# Mutating a minibinder against a Flavobacterium acetyltransferase

The target was a GNAT family acetyltransferase from Flavobacterium, possibly a single domain of the protein. Its binding site combined an aromatic helical patch, acidic loops and a neighboring lysine and arginine.

Target sequence: MMKLLRTTSENPDFKYLTQLFDTYLIDIDGDEKDFFAQYNQIYFENAIVCYENNIPVGCGALKPYDLQTGEIKRMFVHPGHRNKGIAMAVLEELEVWAKELQFTTCILETSVKLENAIALYEKVGYHQIPRYGQYVDVESSVCMKKNI

Starting binder sequence: MSEELRKKVEEQKKTPVFKASEKILRKRFKKKGYSEEEIEEKMEEMAEKYPHGMLNEDPRDALIVLFSLLEKYLN

Computed backbone of the complex, before any changes:
């Protein structure tokens, strides 16, 4: 049974999933992992953990970007549980939550190498926009926006 | 690069977020066989060429962005 929990980034299951995400994304070894975790302390007040039969299988977070815009961050689905609509479910709940918080727009960044992610975002109404923030110089970054 | 942007980059280099990312990056360069002089050259080139990538308050995103900007040297 799929369940979505609204929580914060201090939730142990959210931490577990984002740390797992880091190992797939960065390929860091044990001593680098411990050092990085010491400084990886950014707080998300609005985080989602998705459970399947009480097992944490997916996550995402919402961060204010400006007064009207929320940024989708930390989207991840456990590799063993892909193609089950988990990413879409987390994303849709974050968008509902963003609207409740009075945001009118969601933005996000992903990679040109992640064609399935880009296709998912386009399917649910995101469109590509000029790269923003720290991504301006990153040629492999795809930035996207949706009016919610 | 504007003087204001250059000043912000220099201030970011002093933060724990940047120092954590930098330590990991320097380790990766060493594993690839780059000398200390070569590593310093790459870090300076990155700061001059990609100043927006240097300005990041999220440690995880900072590392990912910096790895992306330096991908051709680390892969």
């Amino acid at each position: 049974m799929m369940k979505l929990l609204r929580t914060t980034s201090e939730n142990p299951d959210f931490k577990y999933l984002t740390q797992l995400f880091d190992t797939y994304l960065i390929d860091i070894d044990g001593d680098e992992k411990d050092f990085f975790a010491q400084y990886n302390q950014i707080y998300f007040e609005n985080a989602i953990v998705c459970y399947e039969n009480n097992i944490p299988v997916g996550c995402g977070a919402l961060k204010p970007y400006d007064l009207q815009t929320g940024e989708i961050k930390r989207m991840f689905v456990h590799p063993g549980h892909r193609n089950k609509g988990i990413a879409m479910a987390v994303l849709e709940e974050l968008e509902v939550w963003a609207k409740e918080l009075q945001f009118t727009t969601c933005i996000l960044e992903t990679s040109v190498k992640l064609e399935n992610a880009i296709a998912l975002y386009e399917k649910v109404g995101y469109h590509q926009i000029p790269r923003y923030g720290q991504y301006v110089d990153v040629e492999s970054s795809v930035c996207m926006k949706k009016n919610i | 690069m504007s003087e204001e942007l250059r000043k912000k980059v220099e201030e970011q280099k002093k933060t724990p977020v940047f120092k954590a990312s930098e330590k990991i990056l320097r380790k990766r360069f060493k594993k690839k066989g780059y000398s200390e002089e070569e590593i310093e050259e790459k870090m300076e080139e990155m700061a001059e060429k990609y100043p927006h990538g240097m300005l990041n308050e999220d440690p995880r995103d900072a590392l990912i962005v910096l790895f992306s900007l330096l991908e051709k040297y680390l892969n």

The 75-residue binder laid helix 2 against the target's Phe35, Phe36 and Tyr39. Helix 5 ran past target Lys73 and Arg74, while helix 4 and its flanking loops met the target loop containing Gln134 to Asp137. All structures and outcomes were computed, and no binding was measured. Each mutant was made from, and compared with, the best design so far, called the working design.

## E57N/D61E

The E57N/D61E mutant ranked level with the starting design and was not kept. In helix 5, Glu61 preserved the salt bridges of Asp61 to target Lys73 and Arg74 and its hydrogen bond to Tyr135, adding another to Gln134. Loop residue 57 only grazed target Ile42 in either form. Position 61 appeared to tolerate a longer acid.

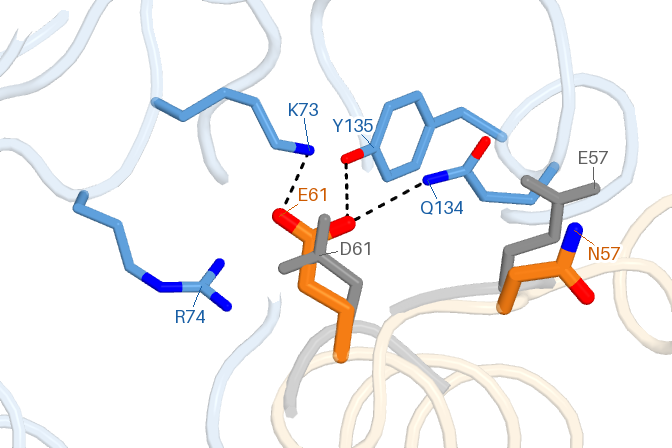
D61E and E57N are shown with old side chains in gray, new ones in orange, and target Lys73, Arg74, Gln134 and Tyr135 in blue. These views use one predicted model apiece and draw its polar contacts as dashes; the text follows the consensus of the predictions, so the two can differ.

## H52D/L69F

Together, H52D/L69F ranked lower. His52 in helix 4 had rested on target Val136 and made a backbone hydrogen bond to Asp137, while Leu69 in helix 5 lay against target Asp137 and Val138. The mutant could not be placed reliably, and this comparison did not separate the two mutations.

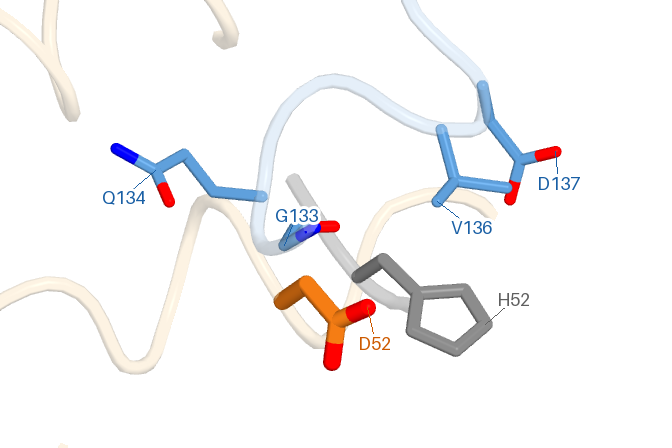
H52D is shown beside target Gly133, Gln134, Val136 and Asp137.

## N56A

N56A ranked higher and became the working design. This loop residue lay against target Gln134 before and after, so a methyl group seemed sufficient there. Elsewhere, binder Gly53 gained a backbone hydrogen bond to target Asp137, and binder Arg60 one to the backbone of target Thr18, although binder Asp61 lost its salt bridge to target Arg74. The smaller side chain may have let the interface settle differently.

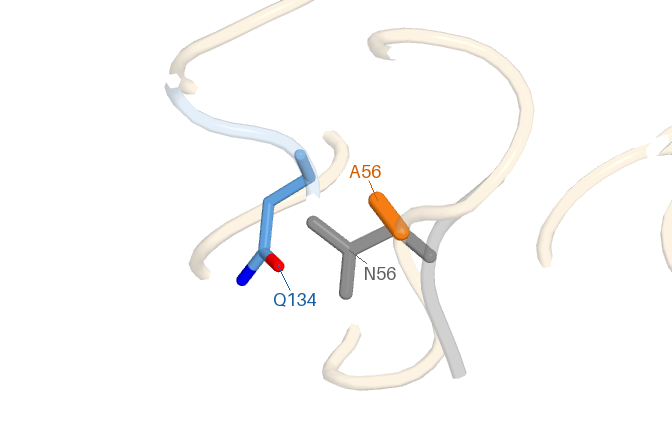
N56A is shown next to target Gln134.

## D61N

With D61N, the design ranked far lower. Binder Asp61 had paired with target Lys73 and hydrogen-bonded to Gln134 and Tyr135; the mutant gave no dependable complex. Asparagine has nearly the shape of aspartate but lacks its charge. Since glutamate had been tolerated, the negative charge was probably what mattered.

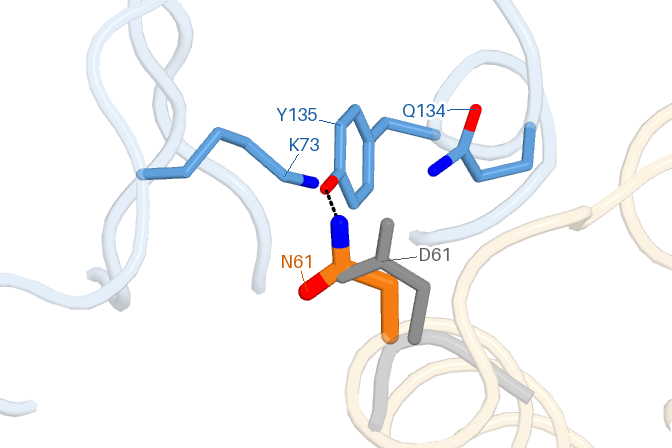
D61N is shown with target Lys73, Gln134 and Tyr135.

## H52Q

The H52Q mutation was expected to hurt. Binder Gln52 still touched target Val136 but lost the histidine's packing and backbone hydrogen bond with Asp137, and neighboring binder Gly53 lost its bond to Asp137 too. The ring may have helped seat helix 4 against this loop.

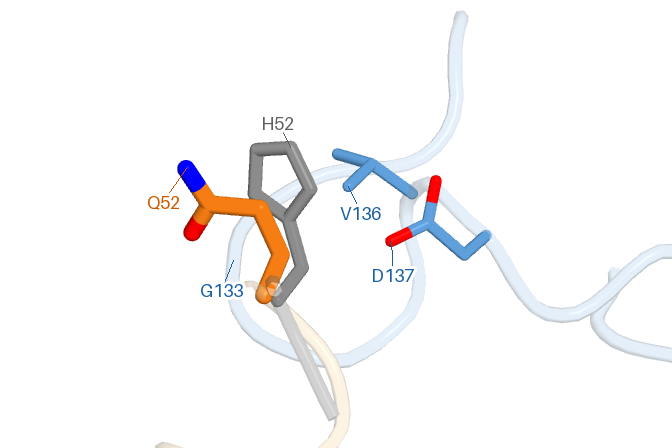
H52Q is shown near target Gly133, Val136 and Asp137.

## F67Y

F67Y, in helix 5, ranked lower. Phe67 had contacted target Asp27 and Ile28, whereas Tyr67 contacted Ile26 and Ile28. Binder Arg60 also lost its hold on target Thr18 and Leu25, suggesting that accommodating the hydroxyl disturbed contacts farther along the helix.

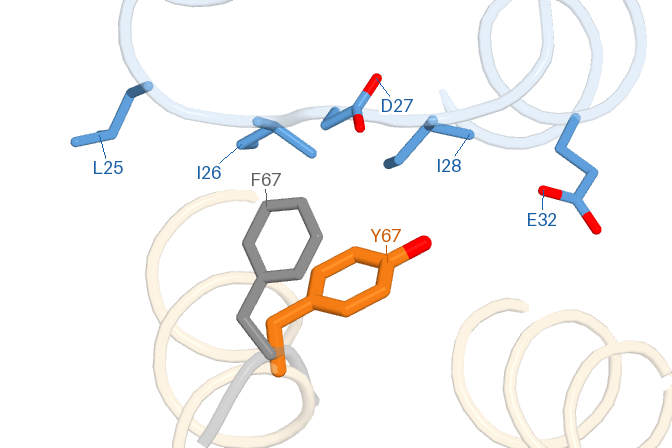
F67Y is shown among target Leu25, Ile26, Asp27, Ile28 and Glu32.

## S21A

The S21A mutant ranked lower. Ser21 in helix 2 had only brushed target Phe36, and alanine made no lasting contact. So small a local change explained little, although the hydrogen bonds from binder Gly53 to target Asp137 and from binder Arg60 to target Thr18 disappeared.

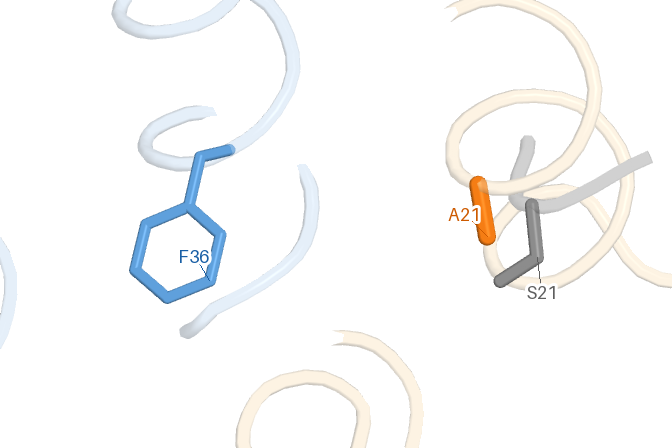
S21A is shown beside target Phe36.

## V17A/K72R

Combining V17A/K72R ranked far lower. Val17 in helix 2 had lightly touched target Phe36 and Tyr39, and Lys72 in helix 5 had formed a salt bridge with target Glu139. Arginine retains that positive charge, but without a trustworthy model of the mutant complex, the cause remained unclear.

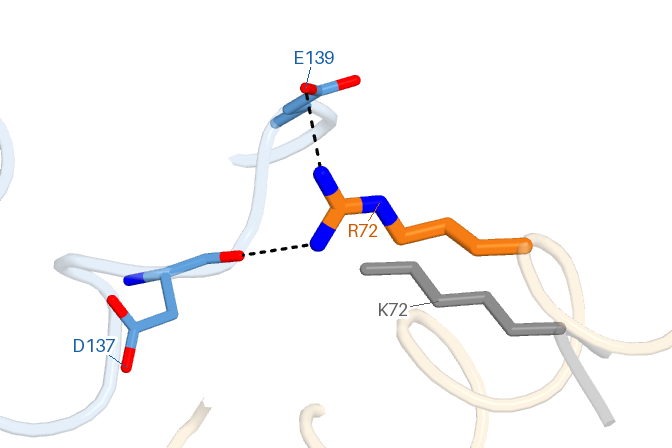
K72R is shown with target Asp137 and Glu139.

## Y50R

Y50R was expected to hurt. Like tyrosine, arginine at this binder loop position leaned on target Asp137, and it added a hydrogen bond to that residue's backbone. Binder Gly53, however, lost its bond to Asp137, and helix 5 lost packing against target Leu25 and Ile28. These losses may have outweighed the local gain.

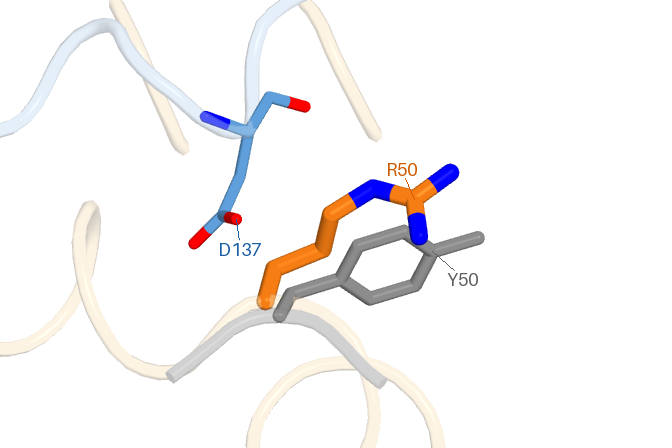
Y50R is shown next to target Asp137.

## H52D

On its own, H52D ranked far lower. Binder His52 had contacted target Val136 and Asp137, and no reliable arrangement emerged for the mutant. A carboxylate near Asp137 would probably be repelled, which could explain why aspartate fared worse than neutral glutamine.

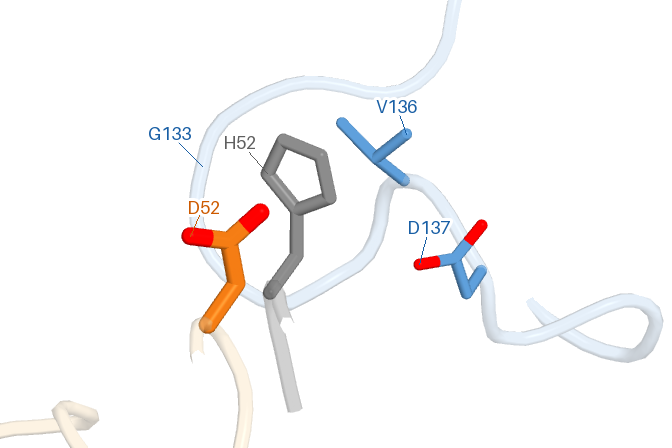
H52D is shown with target Gly133, Val136 and Asp137.

## A56N/R60E

The A56N/R60E mutant ranked far lower. Arg60 in helix 5 had formed a salt bridge with target Asp22, bonded to the Thr18 backbone and packed against Phe21, Leu25 and Arg74. The mutant's placement was uncertain. Glutamate may have been repelled by Asp22, but the favorable alanine beside target Gln134 was removed at the same time.

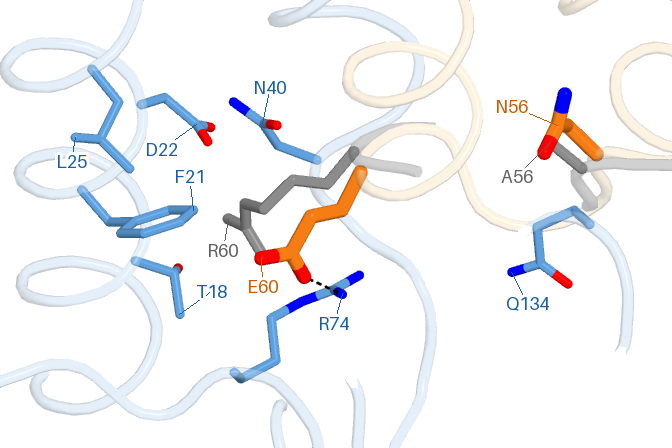
R60E and A56N are shown with target residues including Thr18, Phe21, Asp22, Leu25, Arg74 and Gln134.

## R60W

R60W ranked lower. Binder Trp60 kept the packing against target Phe21 and Arg74 but gave up the contacts with Thr18, Asp22 and Leu25. Removing a positive charge near Arg74 apparently did not compensate for losing arginine's polar interactions.

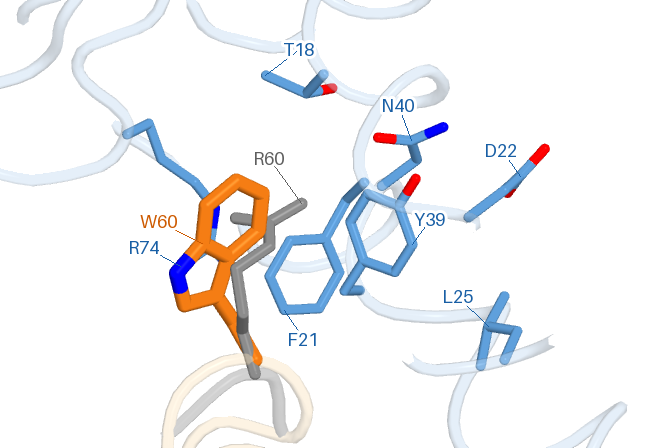
R60W is shown with target residues including Thr18, Phe21, Asp22, Leu25 and Arg74.

## V17Y/K49Y

The pair V17Y/K49Y was expected to hurt. Binder Tyr17 pressed against target Phe36 and Tyr39, which valine had scarcely reached, while binder Ala20 lost contact with Phe36. Residue 49 in helix 3 stayed at the fringe of target Asp137. The contacts did not clearly explain the decline.

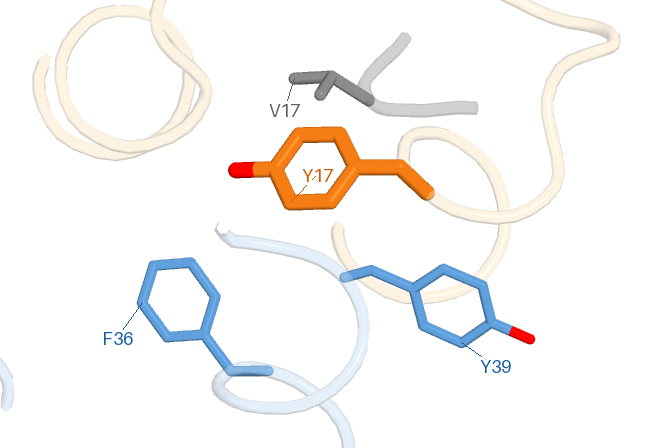
V17Y is shown beside target Phe36 and Tyr39.

## L66V

L66V ranked higher and was carried forward with N56A. Neither side chain at this helix 5 position touched the target steadily, so the effect was presumably indirect. Binder Ser68 gained packing against target Val138, and binder Lys72 a hydrogen bond to the backbone of target Asp137, while helix 2 lost some contacts with target Glu32 and Phe36.

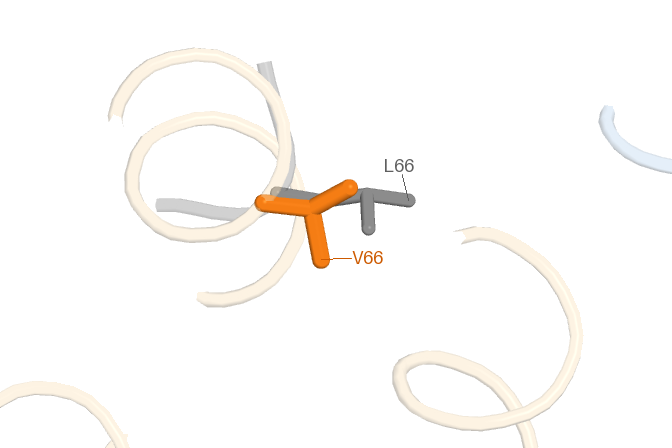
L66V is shown with no target residue close enough to draw.

## P16Y

P16Y left the ranking about the same and was not kept. Pro16 in helix 2 had rested on target Tyr39. Tyrosine retained that contact, added a hydrogen bond to it and reached target Phe35, but the extra contacts brought no predicted advantage.

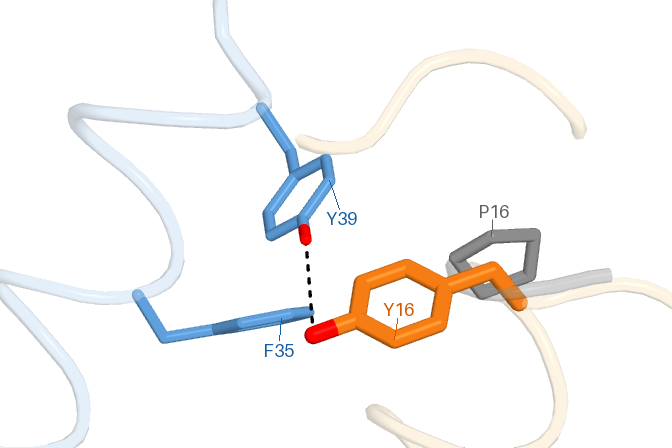
P16Y is shown with target Phe35 and Tyr39.

## I64N

The I64N mutant ranked lower. In the working design, Ile64 of helix 5 skimmed target Glu109, Val138 and Ser141; asparagine skimmed only Val138. The Ser68 and Lys72 contacts that the binder had gained with L66V also vanished. A nonpolar side chain here may have helped position the helix.

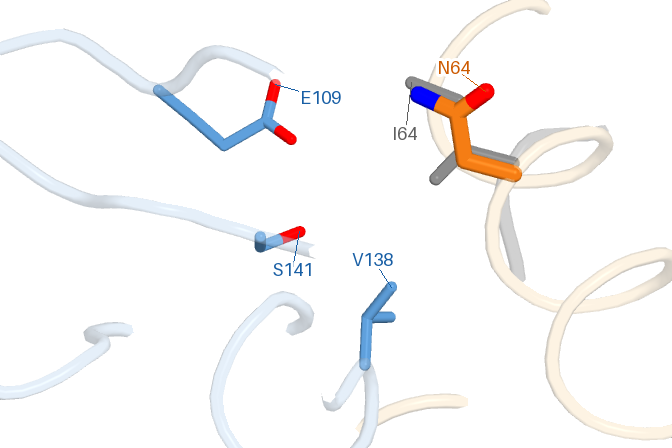
I64N is shown near target Glu109, Val138 and Ser141.

## A20L/F67K

A20L/F67K was expected to help and became the working design. In helix 2, Leu20 reached both target Phe35 and Phe36, where alanine had met only Phe35. Binder residue 67 traded faint contacts with target Ile26, Asp27 and Glu32 for one with Leu25, and binder Arg60 regained packing against Leu25. Leucine suits an aromatic patch, but neither mutation was tested alone, so the credit belonged to the pair.

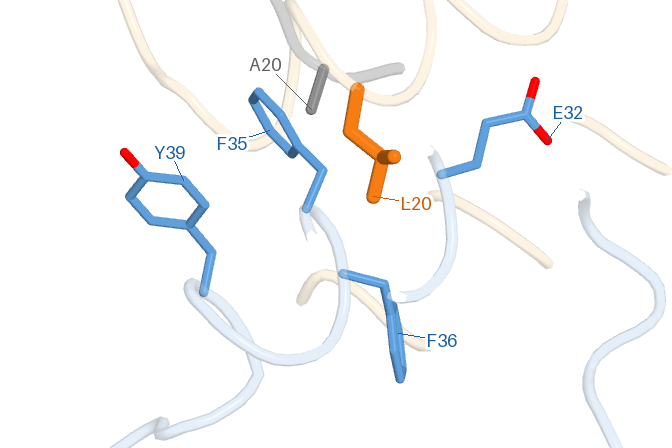
A20L is shown with target Glu32, Phe35, Phe36 and Tyr39.

## D58W/R60V

With D58W/R60V, the design ranked far lower. The binder's loop residue Asp58 had formed salt bridges with target Lys73 and Arg74; tryptophan instead lay against target Ile42, Phe44, Lys63 and Lys73. Binder Val60 touched only target Arg74, losing Phe21, Leu25 and the Asp22 salt bridge. Nonpolar contact seemed a poor substitute for these charge pairs.

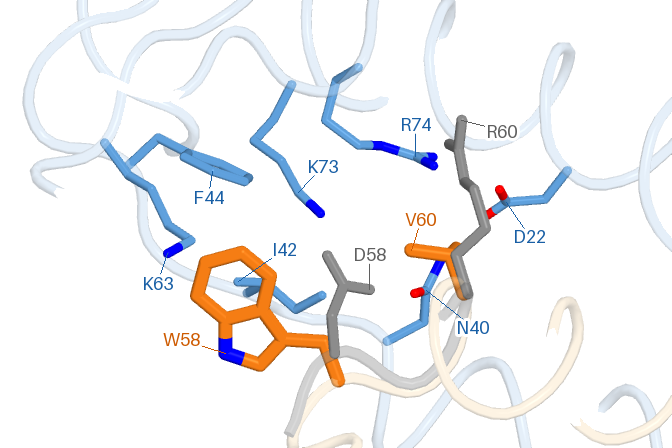
R60V and D58W are shown with target residues including Asp22, Ile42, Phe44, Lys63, Lys73 and Arg74.

## The final design and what the target favors

The best design carried A20L/N56A/L66V/F67K. It ranked far higher than the start, and its interface was predicted with confidence.

Final binder sequence: MSEELRKKVEEQKKTPVFKLSEKILRKRFKKKGYSEEEIEEKMEEMAEKYPHGMLAEDPRDALIVVKSLLEKYLN

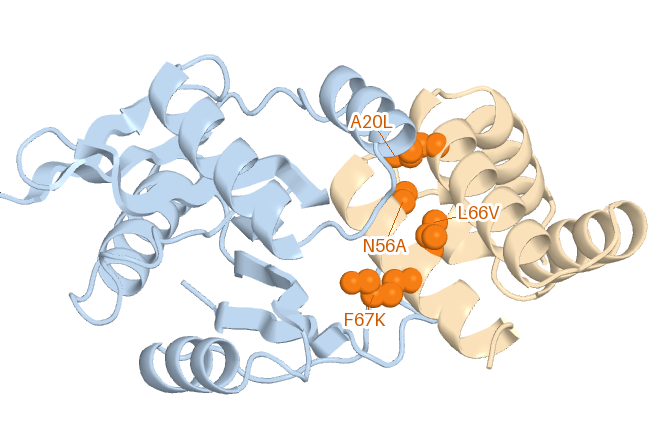
The final complex is shown with the target in pale blue, the binder in pale orange and side chains that differ from the start as orange spheres.

The predictions favored a charged center on the binder: Asp58 facing target Lys73 and Arg74, an acid at position 61 facing Lys73, Gln134 and Tyr135, and Arg60 pairing with target Asp22 while lying along Phe21 and Leu25. Against the target loop from Gln134 to Asp137, they favored the binder's Tyr50, His52 and small Ala56. Nonpolar binder residues, including Leu20 (introduced with Lys67), Pro59 and Leu63, covered the aromatic patch. Binder Ser21, Ile64 and Val66 were preferred to the alternatives tried despite little direct contact.

The predictions disfavored neutralizing binder position 61, placing an acid at position 52 and replacing Arg60. Tyrosines introduced at binder positions 16, 17 and 67 made new contacts, yet none of those mutants ranked higher, so added contact alone was a poor guide to predicted binding.